An arginine stood out on the site studied here, a positive charge on a strand flanked by a glutamate and a patch of hydrophobic side chains. It belonged to the target, an RHS repeat domain-containing protein from Pseudomonas aeruginosa, of which this sequence may be a single domain.

Target: GNLTQDRAARKLAYDAQGRLQSVSLDGQQVAEYRYNALGQRIVKLTPESVTTYLYGPDGQLLGEAEHDGSGRKLRARYYLWLDLSLIHIS

Starting binder, a nanobody: QVQLQESGGGLVQAGGSLRLSCAASGTDSEILKMGWYRQAPGKEREFVATILKLGGTKYADSVKGRFTISRDNAKNTVYLQMNSLKPEDTAVYYCAVLTLDYARGGKLSYYWGQGTQVTVSS

Modelled complex:
């Protein structure tokens, strides 16, 4: 059969360096993103949470933590890299 | 670098209302979260309410339904409307903000105000 998808009116906005800055759905902002000077994502904002990202000296993602407005941890993931292979430990 | 000016505290009878304000000024740091905390004498500072940049709010259970947090982004100001006040709401109320201190994705920093006294008499 035909696969015709009418996806929600999702709009992506990019910063001057071409990195994803925000996402809206039907005219409402649902996510915003921030980056450090190296271009790595350091913050994700939603209406419900702030997520922060931790990087190692070689640029590998070591962890991410999502907190609600009160600072209560909603979710955290920490990554162990062994011989450049990713091992998820949370 | 970010400076916080709280106002609106005072003495009020139980059942009354107060509106606290906190204006943030200083550098062009982006404010990701604004909130209110309180500390009564002899107690630890406790969470009251926060509002995230994209609008989500969170309240301590002890104030739900009585307090409302709001934010005026044009003025970089957070408000706390406190209704149906009780003597146990007596405390110094502190404004706090979480900032991204660098326009291109710099350091995350917390800043605290000096506090404003709220006293609720029975």
């Amino acid at each position: 059969g035909n696969l015709t998808q009418d996806r929600a009116a999702r709009k992506l906005a990019y910063d001057a360096q071409g990195r994803l800055q925000s996402v809206s759905l039907d005219g409402q902002q649902v996510a915003e993103y921030r980056y450090n000077a190296l271009g790595q994502r350091i913050v994700k904002l939603t209406p419900e949470s702030v997520t922060t990202y931790l990087y190692g000296p070689d640029g590998q993602l070591l962890g991410e933590a999502e907190h609600d407005g009160s600072g209560r941890k909603l979710r955290a993931r920490y990554y162990l890299w062994l011989d450049l292979s990713l091992i998820h430990i949370s | 670098q970010v400076q916080l000016q709280e106002s609106g505290g005072g003495l009020v009878q139980a059942g009354g209302s107060l509106r606290l304000s906190c204006a943030a000024s200083g550098t062009d740091s982006e404010i990701l979260k604004m909130g209110w905390y309180r500390q009564a004498p002899g107690k630890e500072r406790e969470f009251v309410a926060t509002i995230l940049k994209l609008g989500g709010t969170k309240y301590a259970d002890s104030v739900k339904g009585r307090f409302t947090i709001s934010r005026d982004n044009a003025k970089n100001t957070v408000y706390l409307q406190m209704n149906s006040l009780k003597p146990e709401d007596t405390a110094v109320y502190y404004c706090a903000v979480l900032t991204l201190d660098y326009a291109r994705g710099g350091k995350l920093s917390y800043y605290w105000g000096q506090g404003t006294q709220v006293t609720v008499s029975s």

Numbering runs sequentially along each chain and follows no antibody scheme. All structures and binding outcomes were predicted by computation, and none was measured.

At the start, binder CDR1 reached that arginine, target Arg34. CDR2 lay against target Glu32 and the turn around Pro47, while CDR3 touched target Arg34, Val43 and Thr52. Each step was made from the best design so far and compared with it.

## Step 1: Lys33 and Gly106

The first changes to the binder were Lys33→Pro and Gly106→Leu. The lysine had hydrogen-bonded to the backbone of target Gly69, and the glycine had grazed target Ile42. The modelled interface was about as good as before, so the starting design stayed. In a shifted pose, Pro33 met target Leu45 and Leu106 met target Asn36 and Ile42. This packing may only have offset the lost hydrogen bonds to Gly69.

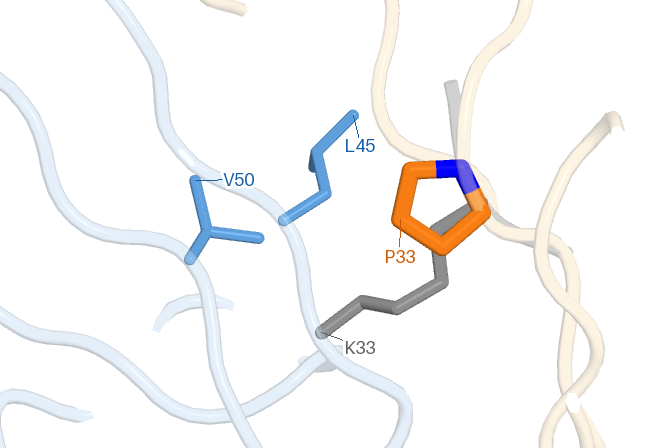
Lys33→Pro near target Leu45 and Val50, with the old binder laid onto the new pose, the old side chain gray, the new orange and target residues blue. The close-ups each come from a single predicted structure, whose polar contacts are dashed; the discussion ignores those that don't recur across predictions.

## Step 2: Lys53 and Gly106

Gly106→Leu, beside target Ile42, was next paired with Lys53→Glu. The lysine had formed a salt bridge with target Glu32 while lying near target Arg34. Predicted binding hardly changed, and neither change was kept. In a different pose, Leu106 rested on Ile42, while Glu53 paired with Arg34 but lay near Glu32. Between opposite charges, reversal apparently exchanged one attraction and repulsion for another.

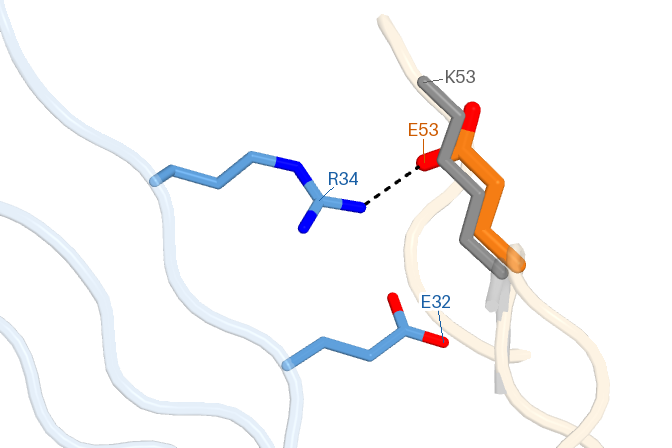
Lys53→Glu with target Glu32 and Arg34, overlaid in the new pose.

## Step 3: Thr57 and Ala103

Thr57→Ala and Ala103→Ser altered binder residues with no consistent target contact. The modelled interaction stayed level, and the pair was dropped. Neither new residue engaged the target, which probably explains the indifference.

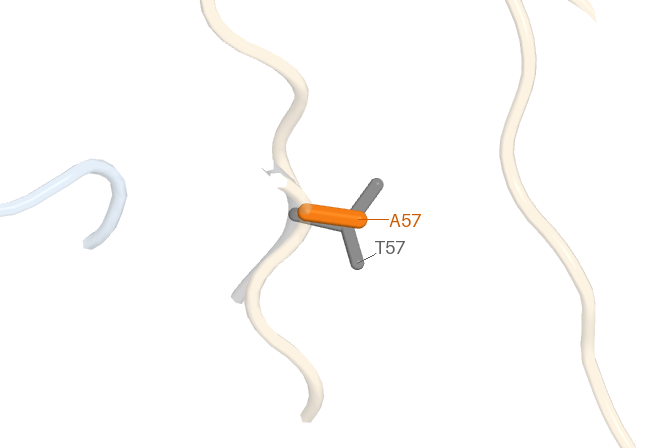
Thr57→Ala, with no target residue close enough to draw.

## Step 4: Glu30

Glu30→Asp shortened a binder side chain that had lain against target Arg34 in a salt bridge, close to target Glu32. The modelled interface improved, and this became the best design so far. Asp30 kept the salt bridge but no longer sat near Glu32. Removing one methylene group probably eased repulsion between the acids while preserving the attraction.

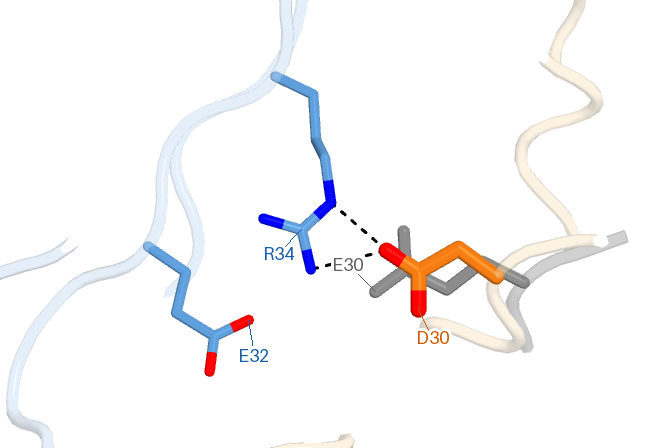
Glu30→Asp with target Glu32 and Arg34.

## Step 5: Leu52, Lys53 and Leu54

Leu52→Lys, Lys53→His and Leu54→Tyr rewrote part of CDR2. Leu52 had touched target residues 48 to 50 and Gly69, Lys53 had paired with target Glu32, and Leu54 had nestled among target Ala31, Glu32, Leu45, Thr46 and Pro47. The variant was a poorer predicted binder. As the pose moved, Lys52 and Tyr54 hydrogen-bonded to target Gln29 and Gln21 respectively, but His53 made little contact. The new bonds seemingly did not repay the lost salt bridge and packing.

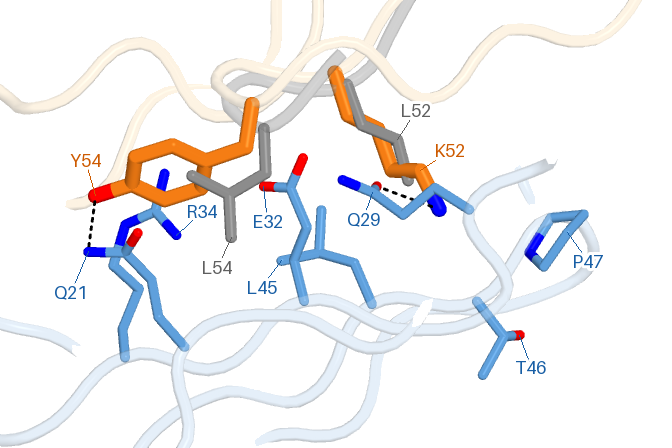
Leu54→Tyr and Leu52→Lys near target Gln21, Gln29, Glu32 and Leu45, overlaid in the new pose.

## Step 6: Gly56 and Tyr102

Gly56→Val came with Tyr102→Trp. The glycine had shared a backbone hydrogen bond with target Pro47, and the tyrosine had hydrogen-bonded to target Arg34. The modelled interface deteriorated sharply. The binder could not be placed reliably, leaving no new contacts to interpret. Valine may have disfavored a backbone shape open to glycine, though the bulkier tryptophan could also have been responsible.

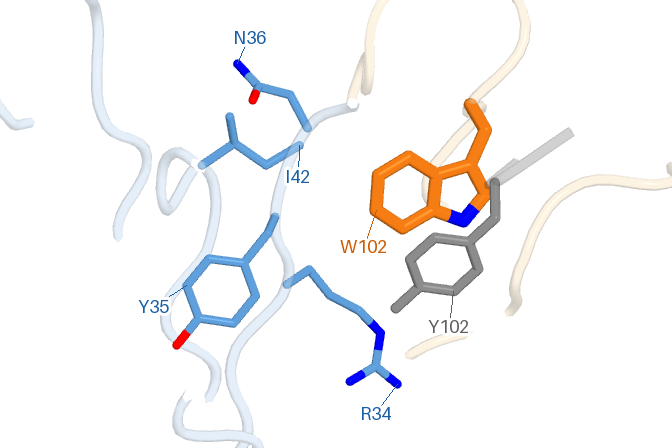
Tyr102→Trp with target Arg34, Tyr35, Asn36 and Ile42.

## Step 7: Asp30, Leu52 and Leu54

Asp30→Leu, Leu52→Ile and Leu54→Thr replaced the acid paired with target Arg34 and both leucines flanking the target's Pro47 turn. The combination was computed to be highly unfavorable. Leu30 touched Arg34 without a salt bridge, and in a shifted pose Ile52 met target Leu45 and Pro47 while Thr54 hydrogen-bonded to target Glu32. Losing both the charge pair and binder Lys33's hold on target Gly69 plausibly contributed.

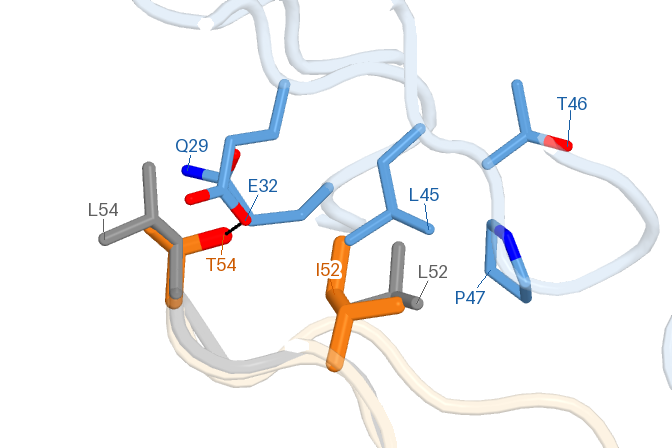
Leu52→Ile and Leu54→Thr near target Gln29, Glu32, Leu45 and Pro47, overlaid in the new pose.

## Step 8: Leu54

Leu54→Ile alone reshaped the side chain lodged between target Ala31, Glu32 and residues 45 to 47. The modelled interaction got weaker. Ile54 lay against target Gln21, Ser22 and Glu32, and the displaced binder lost the contact between its Lys33 and target Gly69. The two isomers are similarly hydrophobic, so shape was the likely cause: isoleucine branches closer to the backbone.

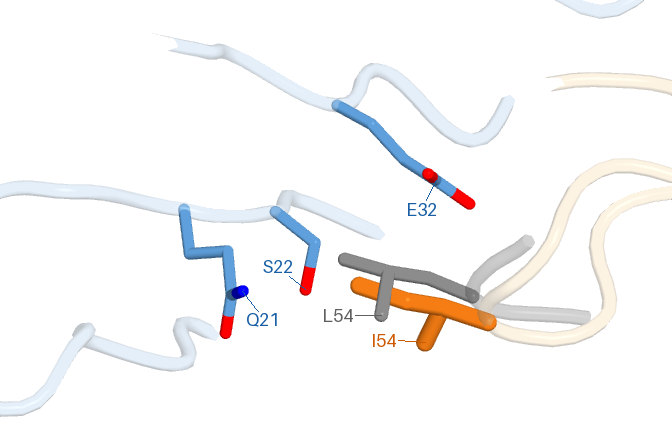
Leu54→Ile with target Gln21, Ser22 and Glu32, overlaid in the new pose.

## Step 9: Leu32 and Leu108

Leu32→Phe enlarged a binder residue resting on target Val43 and Leu45, and Leu108→Ile altered one resting on target Thr52. This design was expected to be a weaker binder. Phe32 added target Arg34 to its contacts and Ile108 added Val43, yet binder Lys33 lost its hydrogen bond to target Gly69. Extra packing in one place may have disturbed the fit elsewhere.

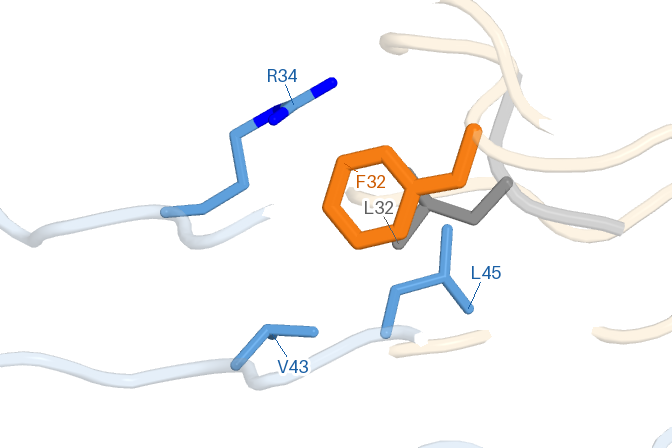
Leu32→Phe with target Arg34, Val43 and Leu45.

## Step 10: Gly56, Leu100 and Gly105

This step combined Gly56→Glu, Leu100→Asp and Gly105→Val. Gly56 had bonded to target Pro47, Leu100 had covered target Arg34 and Ile42, and Gly105 had brushed target Asn36. The result was a far poorer predicted binder, with no dependable placement on the target. Losing two flexible glycines or putting a charge against Ile42 could each have been costly.

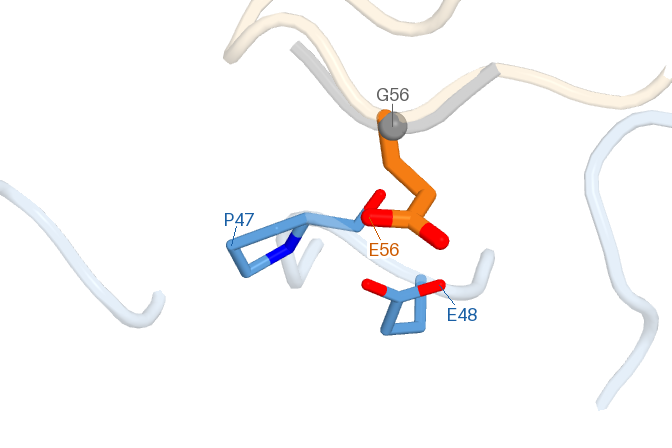
Gly56→Glu near target Pro47 and Glu48, with the variant laid onto the earlier pose.

## Step 11: Lys53, Leu100 and Gly106

Lys53→Ser, Leu100→Val and Gly106→Pro altered the partner of target Glu32 and two binder residues beside target Ile42. Predicted binding was essentially unchanged, so the Asp30 design remained the best so far. In a shifted pose, Ser53 hydrogen-bonded to target Glu32 and Arg34, Val100 made scant contact, and Pro106 met target Thr52. A neutral hydroxyl can suit both charges, perhaps balancing the lost packing.

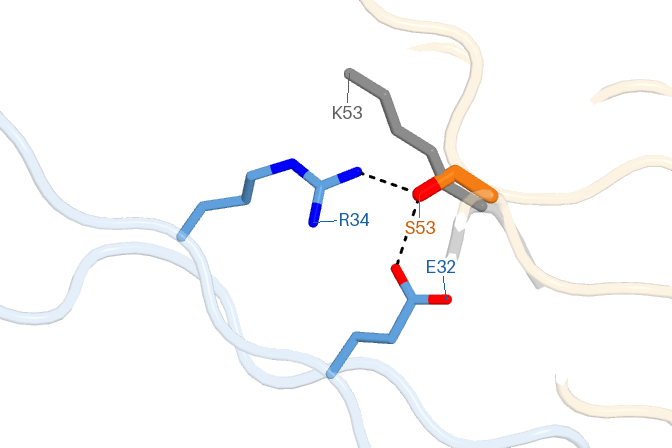
Lys53→Ser with target Glu32 and Arg34, overlaid in the new pose.

## Step 12: Leu100, Gly105 and Leu108

Leu100→Ser, Gly105→Gln and Leu108→Arg made CDR3 more polar. The leucines had lain against target Arg34, Ile42 and Thr52, with the glycine near target Asn36. The modelled interaction became much weaker, and no trustworthy arrangement emerged. Polar side chains were probably poor substitutes for the leucines' nonpolar surface, although the glutamine's part could not be separated.

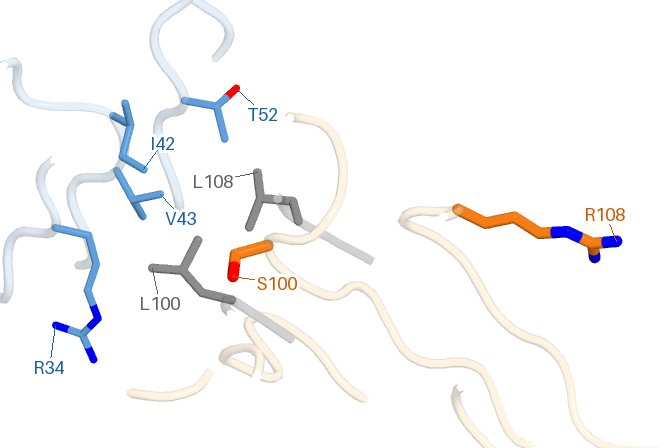
Leu100→Ser and Leu108→Arg with target Arg34, Ile42, Val43 and Thr52.

## Step 13: Asp30 and Leu32

Asp30→Ile and Leu32→Gly replaced the CDR1 residues that had paired with target Arg34 and covered target Val43 and Leu45. The modelled interface deteriorated greatly. Ile30 found no lasting contact, Gly32 scarcely reached Leu45, and the pose moved. The likely cause was removing a salt bridge and hydrophobic cover together.

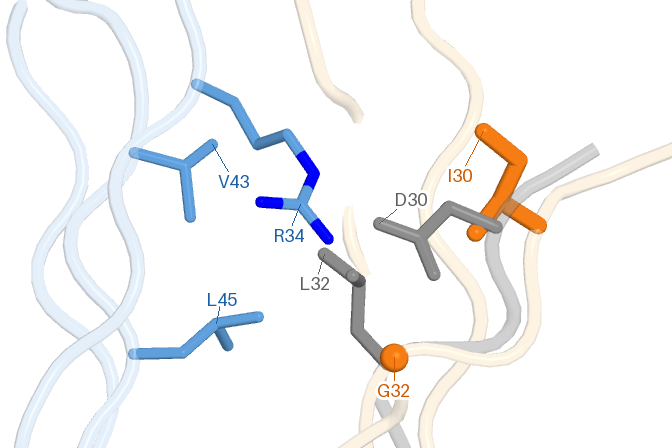
Leu32→Gly and Asp30→Ile with target Arg34, Val43 and Leu45.

## Step 14: Lys53, Tyr102 and Tyr110

Next came Lys53→Arg, Tyr102→Lys and Tyr110→Gln. Lys53 had contacted target Glu32 and Leu45, Tyr102 had bonded to target Arg34, and Tyr110 had lacked a regular partner. The set was computed to be favorable, and all three changes were carried forward. Arg53 kept the lysine's contacts, while Lys102 lost the hydrogen bond and placed a like charge near Arg34. Gln110 remained unengaged. Arginine's broad charged group may have suited Glu32, but the contacts did not explain the gain.

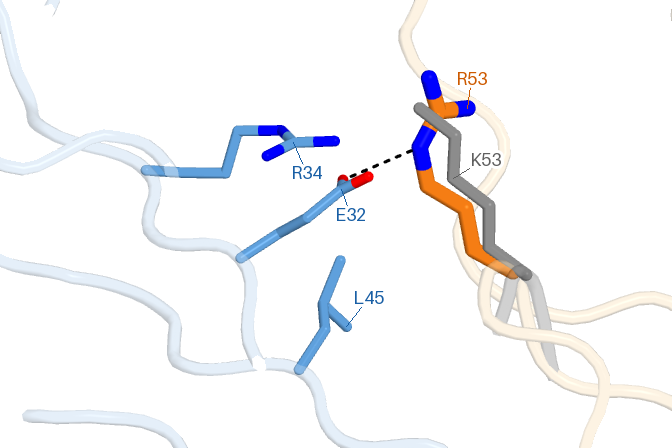
Lys53→Arg with target Glu32, Arg34 and Leu45.

## Step 15: Leu54

Leu54→Tyr was now made alone, replacing the leucine between target Ala31, Glu32 and residues 45 to 47. The variant was a comparable predicted binder, and leucine stayed. In a shifted pose, Tyr54 hydrogen-bonded to target Gln21 and, through its backbone, to target Gln29 and Glu32. These bonds apparently compensated for leaving the leucine's niche, suggesting that tyrosine alone need not have caused the loss in step 5.

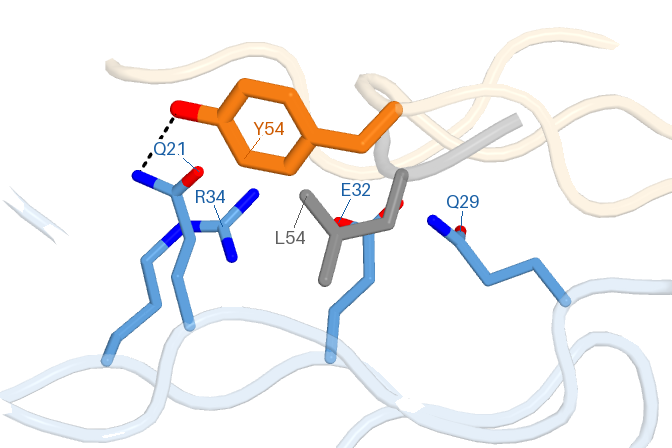
Leu54→Tyr with target Gln21, Gln29, Glu32 and Arg34, overlaid in the new pose.

## Step 16: Leu32, Leu54 and Leu108

Leu32→Ile, Leu54→Met and Leu108→Asn replaced binder leucines that together had covered a surface including target Val43, Leu45, Pro47 and Thr52. This design was expected to be a much weaker binder. Its position on the target was too uncertain to assign contacts. Disturbing several hydrophobic contacts at once probably left too little to hold it.

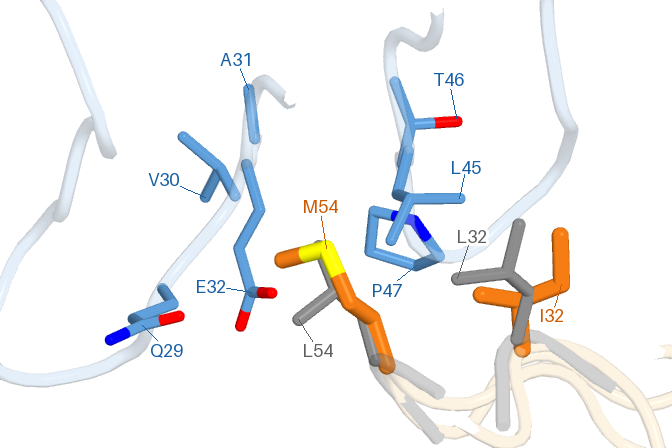
Leu54→Met and Leu32→Ile near target Ala31, Glu32, Leu45 and Pro47.

## Step 17: Asp30, Leu54 and Leu100

Asp30→Ser, Leu54→Val and Leu100→Phe changed the salt bridge to target Arg34, the packing beside target Pro47 and the cover over target Ile42. The modelled interaction weakened severely, and the complex had no convincing geometry. The missing acid and early-branching valine echoed earlier losses, but no single change could be blamed.

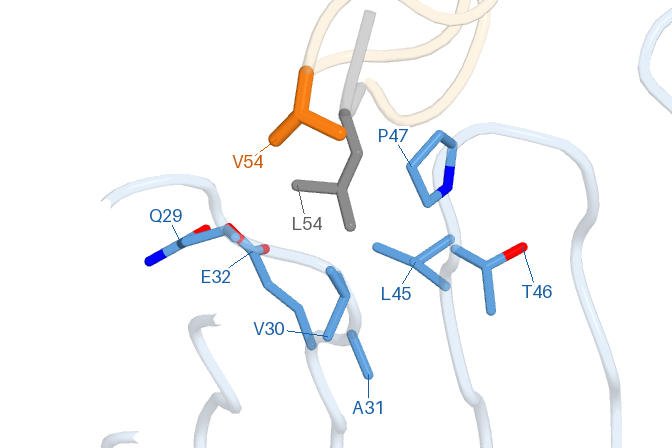
Leu54→Val near target Ala31, Glu32, Leu45 and Pro47, with the variant laid onto the earlier pose.

## Step 18: Gly105 and Gly106

Gly105→Ser and Gly106→Arg added side chains where CDR3 had only skimmed target Asn36 and Ile42. The modelled interaction got stronger, and both changes were kept. Ser105 had no persistent contact, but Arg106 lay along Asn36 and Ile42 and hydrogen-bonded to the backbone of target Tyr35. Leucine had packed similarly in step 1 without a gain, so the hydrogen bond may have mattered, though neither residue was tested alone.

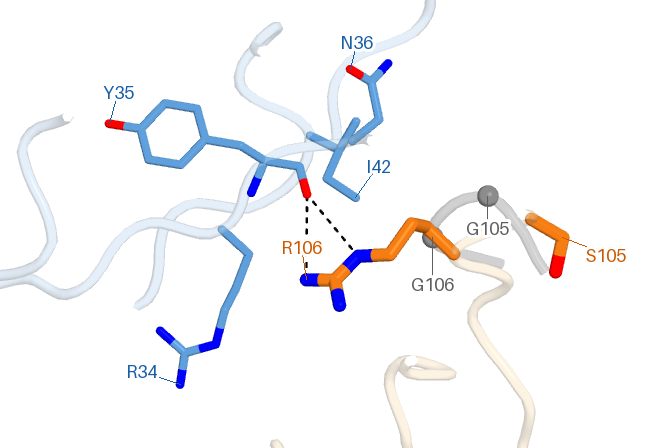
Gly106→Arg and Gly105→Ser with target Arg34, Tyr35, Asn36 and Ile42.

## The resulting design

The best design overall carried Glu30→Asp, Lys53→Arg, Tyr102→Lys, Gly105→Ser, Gly106→Arg and Tyr110→Gln. It was a far better predicted binder than the start, with an interface modelled at moderate confidence.

Final sequence: QVQLQESGGGLVQAGGSLRLSCAASGTDSDILKMGWYRQAPGKEREFVATILRLGGTKYADSVKGRFTISRDNAKNTVYLQMNSLKPEDTAVYYCAVLTLDKARSRKLSQYWGQGTQVTVSS

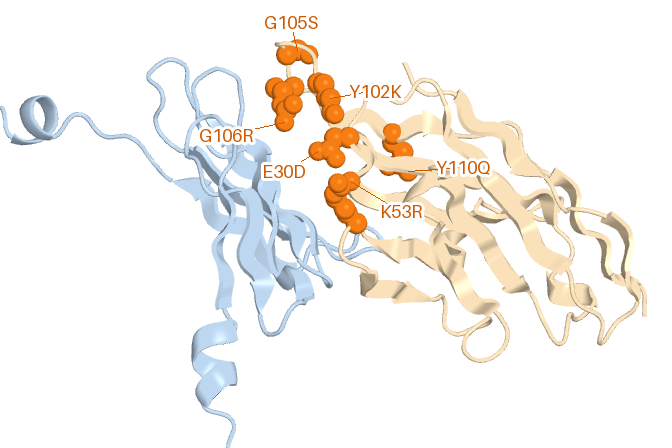
The whole final complex, with the target pale blue, the binder pale orange and side chains that differ from the start as orange spheres.

## What this target wants

The predictions favored a short acid at binder position 30, pairing with target Arg34 while staying clear of target Glu32. This was the only gain traced to a single change. The best design also placed arginine at binder position 53 against target Glu32, and at 106 against target Tyr35, Asn36 and Ile42. Both arrived with other changes, and position 53 also tolerated glutamate or serine in combinations that altered the pose.

Binder leucines at 32, 52, 54 and 100 supplied the favored packing, over a surface running from target Ile42 around the Pro47 turn. Shape appeared to matter at binder position 54, where isoleucine was unfavorable and tyrosine roughly matched leucine through different contacts. Binder Lys33 and Thr50 hydrogen-bonded to the backbone of target Gly69, binder Gly56 to that of target Pro47, and binder Lys58 paired with target Asp68.

The predictions disfavored designs that removed the acid at binder position 30, replaced Leu32, Leu52 or Gly56, or put polar residues at 100 or 108. Each of those warnings came from combined changes, so none established the cost of one residue alone.